# A nanobody against a DUF4937 protein, mutant by mutant

The target was a DUF4937 domain-containing protein from a Verrucomicrobiota bacterium, possibly just one domain of it. The site comprised a helix and the loop leading into it, together with neighbouring strands and a second loop.

Target sequence: MLAKWIAVDASNRAAFDEAQKRWSDLAEHDGFIAQVGGWVDAFPAKAGILGLWRSFGAYRQFMETGHAEIALQQKEICERIDITVAGVIMHINQPDPQLLAGSAACLRVSDVTLQPNSSPIFVARQLEIWNPALGSAEGMLGALVCRVDGNHDRFLAASFWRDRAALENFQATIFPATSKEAETDTYTKSLVSYHFALEPGWRVVKAH

Starting nanobody: EVQLVESGGGLVQAGGSLRLSCVASGIILSKVPMAWYRQPPGNERDWVATIVKTLAGYADSVKGRFTVSRDNAKNTLYLQMNSLEPEDTATYYCWDIHRKIWGQGTLVTVSS

Backbone model:
């Protein structure tokens, strides 16, 4: 399974909102699972979009046959588009990402760069400490851990939340305690996190 | 002194299987997180799998084909490799995560 993370600078929010509602044809592509997004907290001109695909092959076929028409429209209204493609290596709580995308109200995406040769310790700390902590958090519906394509030391963690209050409570309580227990700062070089409510009009889920 | 010795590498046809072994001395494998890395010819080492206690995690390129396990009585870490592809050709290393100790490696060559 593949995750496509898109960070967008779009100062014309209304134009971007309308353009983003036109991705509904994604639901017809083979191997598409879901796409969700919203306006990033603390950055009013920044949007986050997470797309999920069953395979790199399905995603590549879409990029070759269907992407250009929609992308040209968005390129005219965005100041910057940053695309990160990553393979999903772990599922937490809910193995069906289509259910997560359909039911979540908020998303948290962590973009993690590791110290050199730290992928094994990152994975060990995820399995032993972070994944149980996430799995026990009130209102956490499910999460994905992904390894960035073409960068061995970069990972994405996407967690799907029932509501904003649950996400805020996790950030204030479980996150700092878990980071201390896992000694996360010893194997990470940087961590950038994005928090946002999901825009209902941007949601695209494969039929079923 | 801690030593890790990999074995079980060799030449195998695409679609075939191999099991790699890593025998440890000077440590108790059941008490430490361990990993497998691989180094393709002319490339840097790349993470393959991690085991901590009874939990295992895999790189997306090998998930569903490779299985990491250990035999605590033999103080041995295993990597079972199924459905091998030419892209799996590499020297495979076991790695003690906490001590940051490498083995000498074992070469796997997958022919098409």
């Amino acid at each position: 399974m593949l995750a496509k993370w898109i960070a967008v600078d779009a100062s014309n929010r209304a134009a971007f909102d309308e353009a983003q509602k036109r991705w509904s044809d994604l639901a017809e592509h083979d191997g598409f699972i879901a796409q969700v997004g919203g306006w990033v907290d603390a950055f009013p001109a920044k949007a986050g979009i997470l797309g999920l695909w069953r395979s790199f092959g399905a995603y590549r076929q879409f990029m070759e046959t269907g992407h250009a028409e929609i992308a040209l429209q968005q390129k005219e209204i965005c100041e910057r588009i940053d695309i990160t493609v990553a393979g999903v290596i772990m599922h937490i709580n809910q193995p069906d990402p289509q259910l997560l995308a359909g039911s979540a109200a908020c998303l948290r995406v962590s973009d993690v760069t590791l110290q050199p040769n730290s992928s094994p310790i990152f994975v060990a700390r995820q399995l032993e400490i972070w994944n149980p902590a996430l799995g026990s958090a009130e209102g956490m519906l499910g999460a994905l851990v992904c390894r960035v394509d073409g960068n061995h030391d970069r990972f994405l963690a996407a967690s799907f939340w029932r509501d904003r209050a649950a996400l805020e409570n996790f950030q204030a309580t479980i996150f700092p305690a878990t980071s201390k227990e896992a000694e996360t700062d010893t194997y990470t070089k940087s961590l950038v996190s994005y928090h946002f409510a999901l825009e209902p009009g941007w949601r695209v889920v494969k039929a079923h | 002194e801690v030593q890790l010795v990999e074995s079980g590498g060799g030449l195998v046809q695409a679609g075939g299987s191999l099991r790699l072994s890593c025998v440890a001395s000077g440590i108790i494998l059941s008490k430490v997180p361990m990993a497998w890395y691989r180094q393709p010819p002319g490339n840097e080492r790349d993470w393959v799998a991690t085991i901590v206690k009874t939990l295992a995690g895999y790189a997306d390129s090998v998930k569903g084909r490779f299985t990491v396990s250990r035999d605590n009585a033999k103080n041995t870490l295993y990597l079972q490799m199924n459905s091998l592809e030419p892209e799996d050709t590499a020297t495979y290393y076991c790695w003690d995560i906490h001590r940051k100790i490498w083995g000498q490696g074992t070469l796997v060559t997958v022919s098409s």

Numbering is sequential along each chain and follows no antibody scheme. All structures and binding effects here were computed, and would need confirming by experiment.

In the starting model, the nanobody's Ala35, Tyr37, Trp47, Trp95 and Ile97 gathered around the target's Pro120. CDR2 lay farther along that helix, over Val123, Ala124, Leu127 and Glu128, while the nanobody's framework Asp46 formed a salt bridge with the target's Arg147. Each mutant was built from the best design so far, the incumbent, and compared with it.

## The CDR loops along the helix

V52F/L55M/A56S altered CDR2, where Val52 rested on the target's Ala124 and Leu127, Leu55 lay against Leu127, and Ala56 grazed it. Predicted affinity turned out far lower. The mutant could not be placed reliably on the target, so its contacts were unknown. Phenylalanine may have been too bulky so near the helix, but the mutations were not separated.

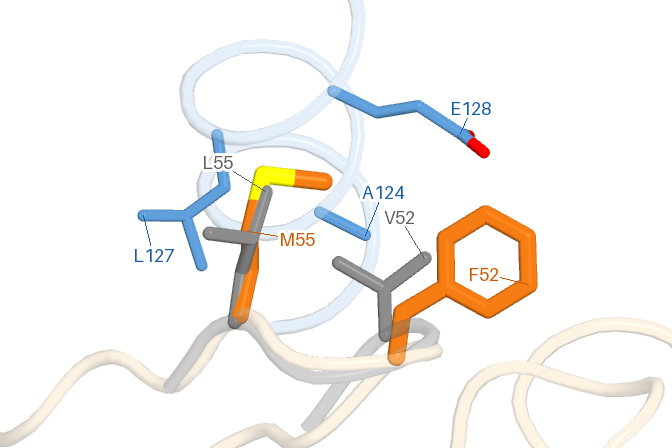
V52F and L55M laid onto the earlier pose near Ala124, Leu127 and Glu128, with old side chains gray, new ones orange and target residues blue. Dashes in these pictures mark polar contacts in a single prediction; the text goes by what most predictions agree on, which may be fewer bonds.

T50R/A56M/I97V replaced Thr50, which met the target's Val123 and Ala124, the lightly touching Ala56, and CDR3's Ile97, which covered Pro120 and Ile121. This variant was predicted to be a far worse binder than the incumbent. No dependable pose emerged. A long, charged arginine plausibly had little room against that nonpolar stretch of helix.

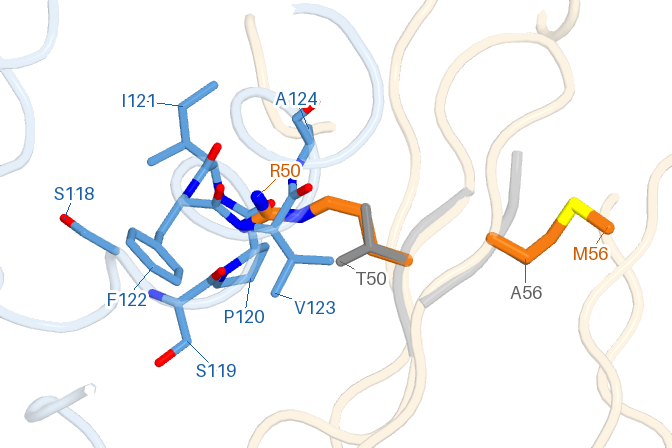
T50R and A56M laid onto the earlier pose, beside target residues Ser118 through Ala124.

P33S changed a CDR1 proline that only brushed the target's Ala124. It produced tighter predicted binding and became the incumbent. Ser33 made no lasting contact, but the pose shifted. The nanobody's Glu44 gained a salt bridge to the target's Arg147 and packed against Gly150, and its Trp47 reached the target's Met90. In exchange, the nanobody's Ala35, Asp46 and Trp47 lost packing on the target's Pro120, His152 and Ser119, respectively. The benefit was probably indirect, with the small, neutral serine letting the framework settle differently.

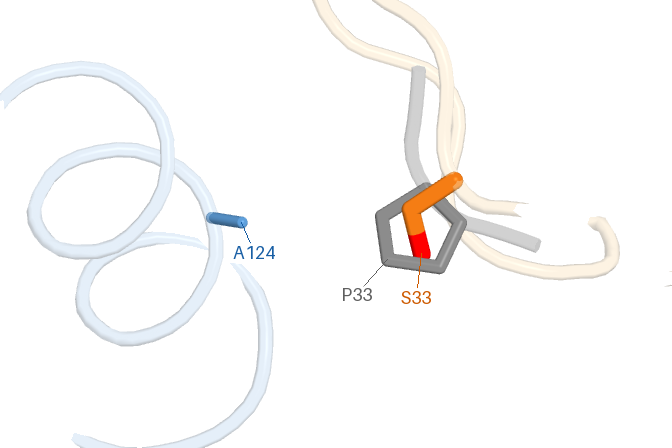
P33S beside the target's Ala124.

L55W/A59N/I97Y enlarged Leu55, now against the target's Leu127 and Glu128, Ala59, which skimmed Ile89, and Ile97, still over Pro120 and Ile121. It left the nanobody a much weaker predicted binder, with no trustworthy placement. Large rings where aliphatic side chains already fitted may have crowded the helix.

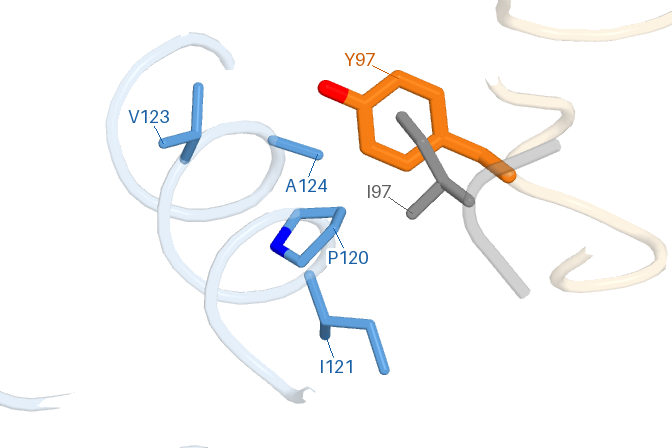
I97Y near the target's Pro120, Ile121, Val123 and Ala124.

V32T/S33N/H98D changed Val32 and Ser33, neither in steady contact, and His98, which lightly touched the target's Ile121 and Arg125. Computed affinity came out lower. Asn33 just reached Arg125, while Thr32 and Asp98 held no contact. The nanobody's Val52 gained packing on the target's Ala124 and its Glu44 on His152, but Glu44 lost the salt bridge to Arg147, which may explain the decline.

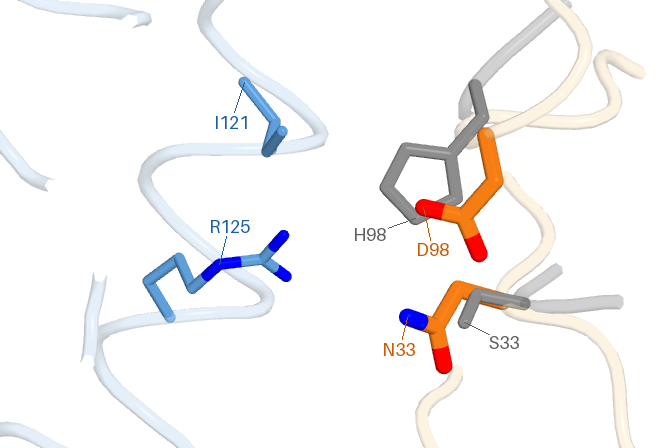
H98D and S33N with the target's Ile121 and Arg125.

K53N/L55F/H98F replaced Lys53, by now only grazing the target's Glu128, Leu55 on Leu127 and Glu128, and His98 at the edge of Ile121 and Arg125. The mutant was modelled as a far worse binder than the incumbent. Yet Asn53 hydrogen-bonded to Glu128, Phe55 kept leucine's partners, and Phe98 packed against Ile121 and Arg125. The nanobody's Glu44 and Arg45 also gained contacts with the target's His152 and Arg147. These contacts did not explain the result, a reminder that a busier interface need not be a better one.

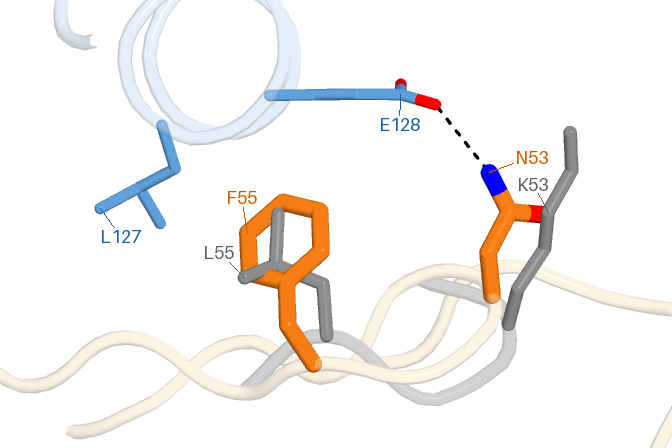
L55F and K53N with the target's Leu127 and Glu128.

## CDR3 and the loop before the helix

S30R/K53P/K100R changed Ser30, which had no steady contact, Lys53 at the fringe of the target's Glu128, and Lys100, which hydrogen-bonded to the backbone of the target's Pro116. It produced much tighter predicted binding, and all three mutations were carried forward. Arg100 kept the Pro116 bond and added one to Ser118. Arg30 and Pro53 stayed off the target, and the nanobody's Leu55 lost its packing on Glu128. Arginine's broad guanidinium group can donate hydrogen bonds to neighbouring acceptors, making it an attractive explanation, although Pro53 might also have stiffened CDR2.

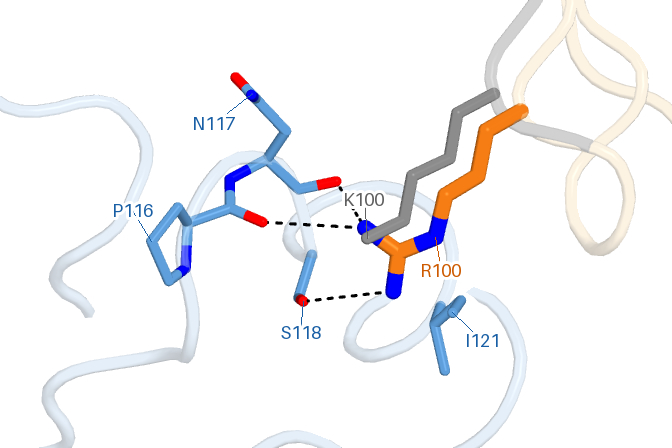
K100R with the target's Pro116, Asn117, Ser118 and Ile121.

S33D put an acid in place of Ser33, which still had no steady partner. That left the nanobody a far weaker binder in the prediction. Asp33 packed on the target's Ala124, close to the like charge of Glu128. The nanobody's Glu44 lost the target's Arg147 and Gly150, and its Trp47 lost Met90, while its Ala35 and Asp46 returned to Pro120 and His152. Repulsion likely helped undo the arrangement that came with serine.

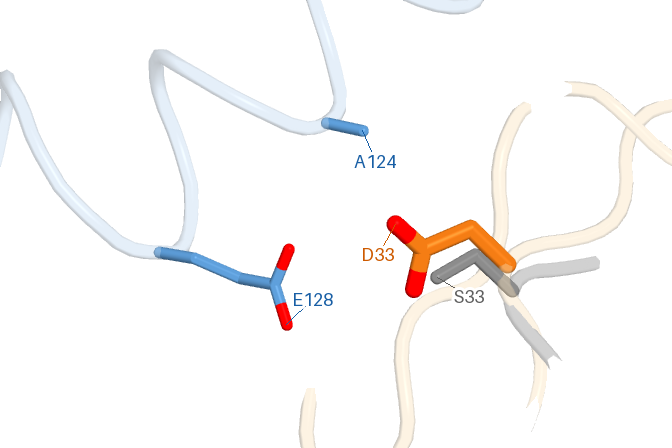
S33D with the target's Ala124 and Glu128.

Y58L/I97L/R100H replaced Tyr58, which lacked steady contact, Ile97 over the target's Pro120 and Ile121, and Arg100, bonded to Pro116 and Ser118. Predicted affinity turned out far lower. Leu58 brushed the target's Ile89, Leu97 kept only Pro120, and His100 lost hold of the loop. The pose shifted, with the same framework gains and losses as in S33D. Histidine was probably too short to replace arginine.

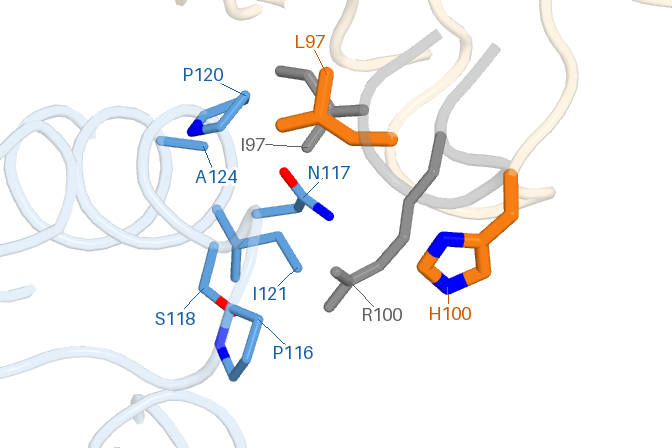
I97L and R100H near the target's Pro116, Ser118, Pro120 and Ile121.

V52A/L55M/R100S changed Val52, now resting on the target's Glu128, Leu55 on Leu127, and the loop-binding Arg100. This variant was expected to bind far worse than the incumbent. The model gave no reliable complex. Shortening positions 52 and 100 together may have loosened both ends of the grip on the helix.

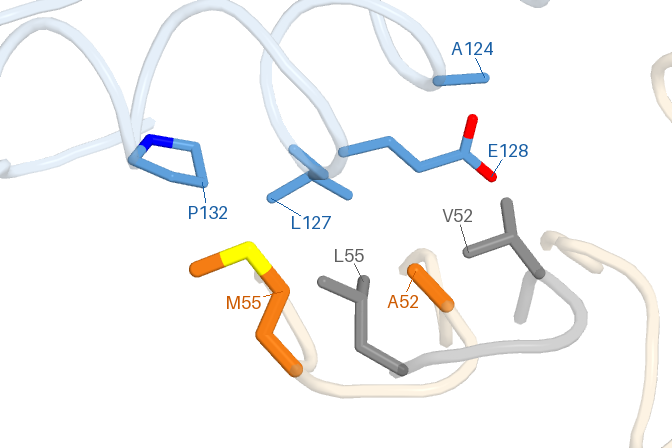
L55M and V52A near the target's Ala124, Leu127, Glu128 and Pro132.

I97L alone moved the branch point of the side chain covering the target's Pro120 and Ile121. It produced essentially unaltered predicted binding, and the incumbent kept Ile97. Leu97 held Pro120 but not Ile121, and the nanobody's Arg100 lost its bond to the target's Ser118. Leucine's similar size and hydrophobicity apparently sufficed. This suggested that Y58L/I97L/R100H had suffered mainly from its other mutations, and that the Ser118 bond alone did not explain the gain from S30R/K53P/K100R.

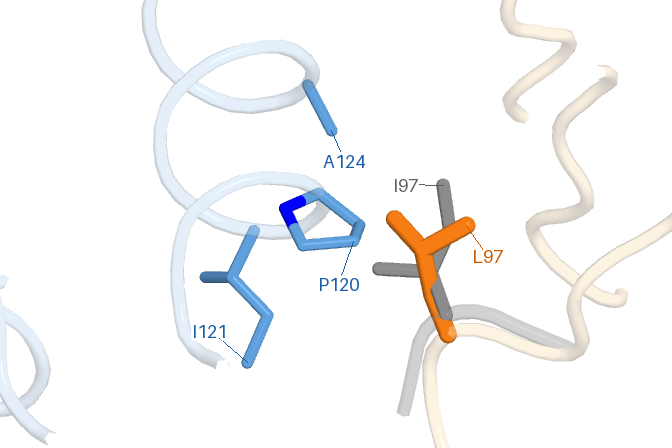
I97L with the target's Pro120, Ile121 and Ala124.

V52K/I97H/R100M replaced Val52 against the target's Glu128, Ile97 against Pro120 and Ile121, and Arg100 at Pro116 and Ser118. It left the nanobody a much weaker predicted binder. Without a credible pose, any pairing of Lys52 with Glu128 remained speculation. Methionine cannot donate arginine's side-chain hydrogen bonds, and histidine likely suited the nonpolar patch poorly.

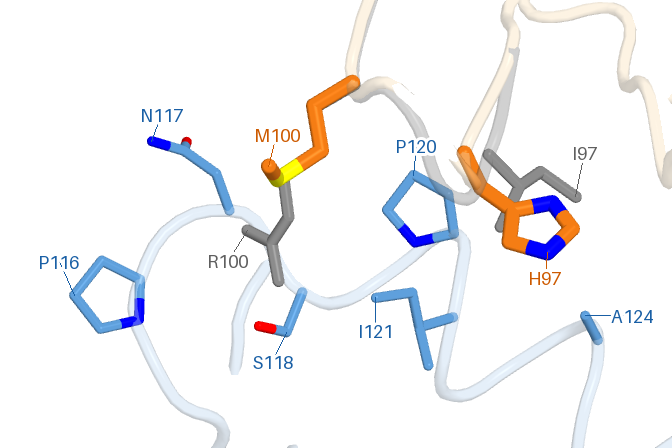
I97H and R100M laid onto the earlier pose near the target's Pro116, Ser118, Pro120 and Ile121.

## The helix face and the neighbouring strand

T50L/I97V/H98E changed Thr50, now on the target's Ala124 and Leu127, Ile97 on Pro120 and Ile121, and His98, which no longer held a contact. Modelled affinity came out far lower, and the placement was uncertain. As with arginine earlier, position 50 may not have had room for a larger residue. However, both mutants also carried I97V, so reduced packing there was another possible cause.

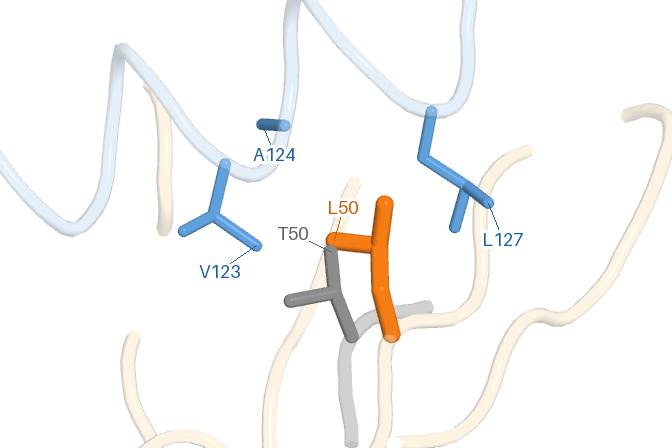
T50L near the target's Val123, Ala124 and Leu127.

G57D/A59Q/R100S replaced Gly57 and Ala59, which only skimmed the target's Leu127 and Ile89, and again Arg100 at the loop. The variant was predicted to be a far worse binder than the incumbent. It adopted a different pose, with Asp57 salt-bridged to the target's Arg147, Gln59 against His152, and Ser100 making no steady contact. The new salt bridge apparently could not make up for leaving the earlier arrangement.

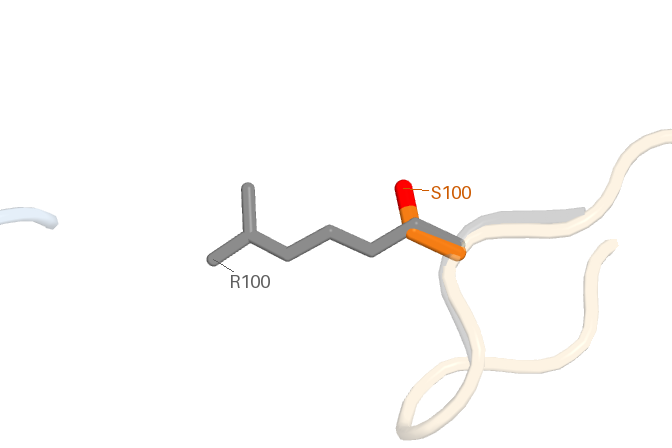
R100S, with the old binder laid onto the new pose and no target residue close enough to draw.

T54V/G57K/I97T changed Thr54 and Gly57, in glancing contact with the target's Glu128 and Leu127, and Ile97 over Pro120 and Ile121. It produced much weaker computed binding, with no convincing pose. Threonine offers less nonpolar surface than isoleucine, and a lysine in place of glycine could have crowded the helix or strained CDR2.

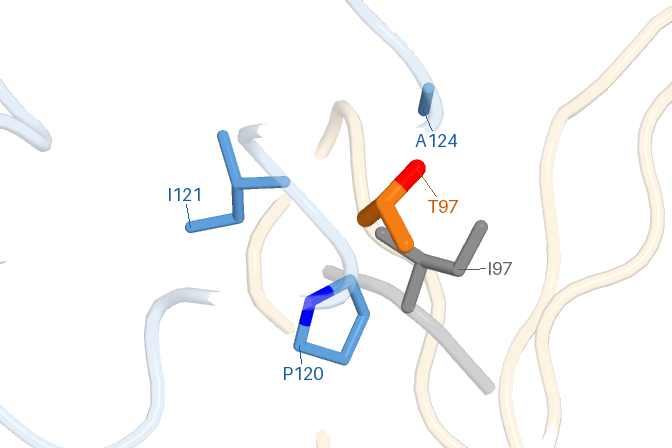
I97T near the target's Pro120, Ile121 and Ala124.

I28T/W95L/H98K replaced Trp95, which packed on the target's Pro120, along with Ile28 and His98, neither steadily touching the target. It left the nanobody a stronger predicted binder and became the incumbent. Leu95 still packed on Pro120, while Thr28 and Lys98 stayed clear. The smaller leucine may have fitted the proline more comfortably, but the contacts showed no clear cause, and none of these mutations was tried alone.

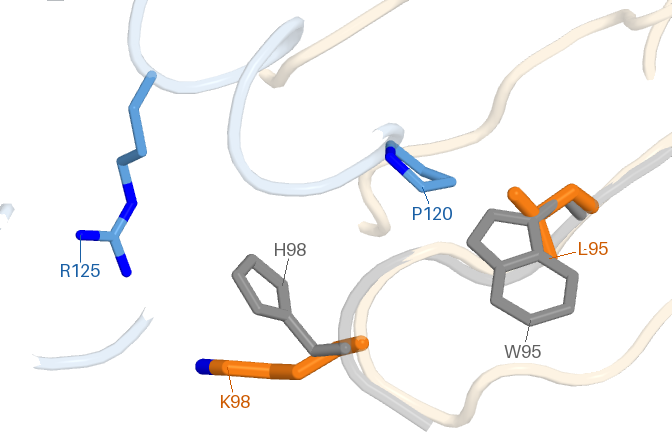
W95L and H98K with the target's Pro120 and Arg125.

V52S/Y58L/I97E changed Val52 on the target's Glu128, Tyr58, now brushing Ile89, and Ile97 on Pro120 and Ile121. Predicted affinity turned out far lower. Ser52 hydrogen-bonded to Glu128, but Leu58 lost contact and Glu97 only grazed Pro120 and Ala124. The nanobody's Glu44 and Leu55 gained contacts with the target's His152 and Glu128, while its Thr50 left Ala124. Putting a charge against the nonpolar patch probably cost more than the new hydrogen bonds returned.

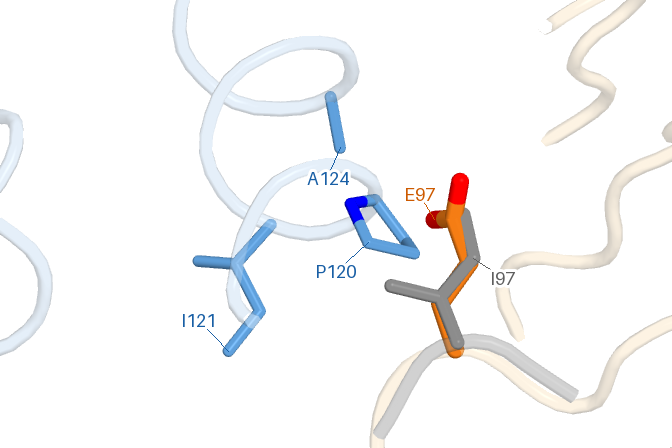
I97E with the target's Pro120, Ile121 and Ala124.

## The whole interface

The best design overall carried I28T/S30R/P33S/K53P/W95L/H98K/K100R. It was predicted to bind far better than the starting nanobody, with a confidently modelled interface.

Final nanobody: EVQLVESGGGLVQAGGSLRLSCVASGITLRKVSMAWYRQPPGNERDWVATIVPTLAGYADSVKGRFTVSRDNAKNTLYLQMNSLEPEDTATYYCLDIKRRIWGQGTLVTVSS

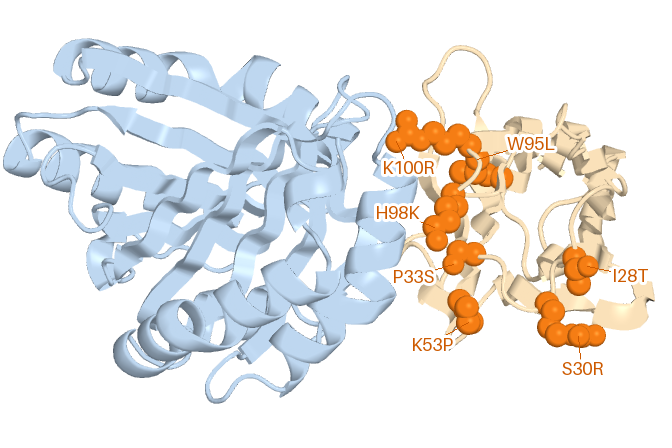
The final complex, with the target pale blue, the binder pale orange and side chains that differ from the start as orange spheres.

The predictions favored hydrophobic cover for the target's Pro120 and Ile121, supplied by the nanobody's Tyr37, Leu95 and Ile97. At position 97, isoleucine and leucine did about equally well, whereas smaller, polar or aromatic replacements appeared only in much poorer multiple mutants. Farther along the helix, they favored the modestly sized Thr50, Val52 and Leu55 against the target's Ala124, Leu127 and Glu128.

The framework was never mutated, so its role was inferred from contacts. The nanobody's Trp47 spanned the target's Ile89, Met90, Val123 and Leu127. Its acidic Glu44 and Asp46 paired with the target's Arg147, and its Asp60 hydrogen-bonded along the target's strand at Ile89 and His91.

At the edges, the predictions favored a small, neutral serine at binder position 33 and a long hydrogen-bond donor, arginine, at position 100 to reach the target's Ser118 loop. They argued most directly against an acid at position 33, near the target's Glu128. With less certainty, because those mutations came in groups, they also disfavored bulkier CDR2 residues against the helix, a charge at position 97, and giving up Arg100.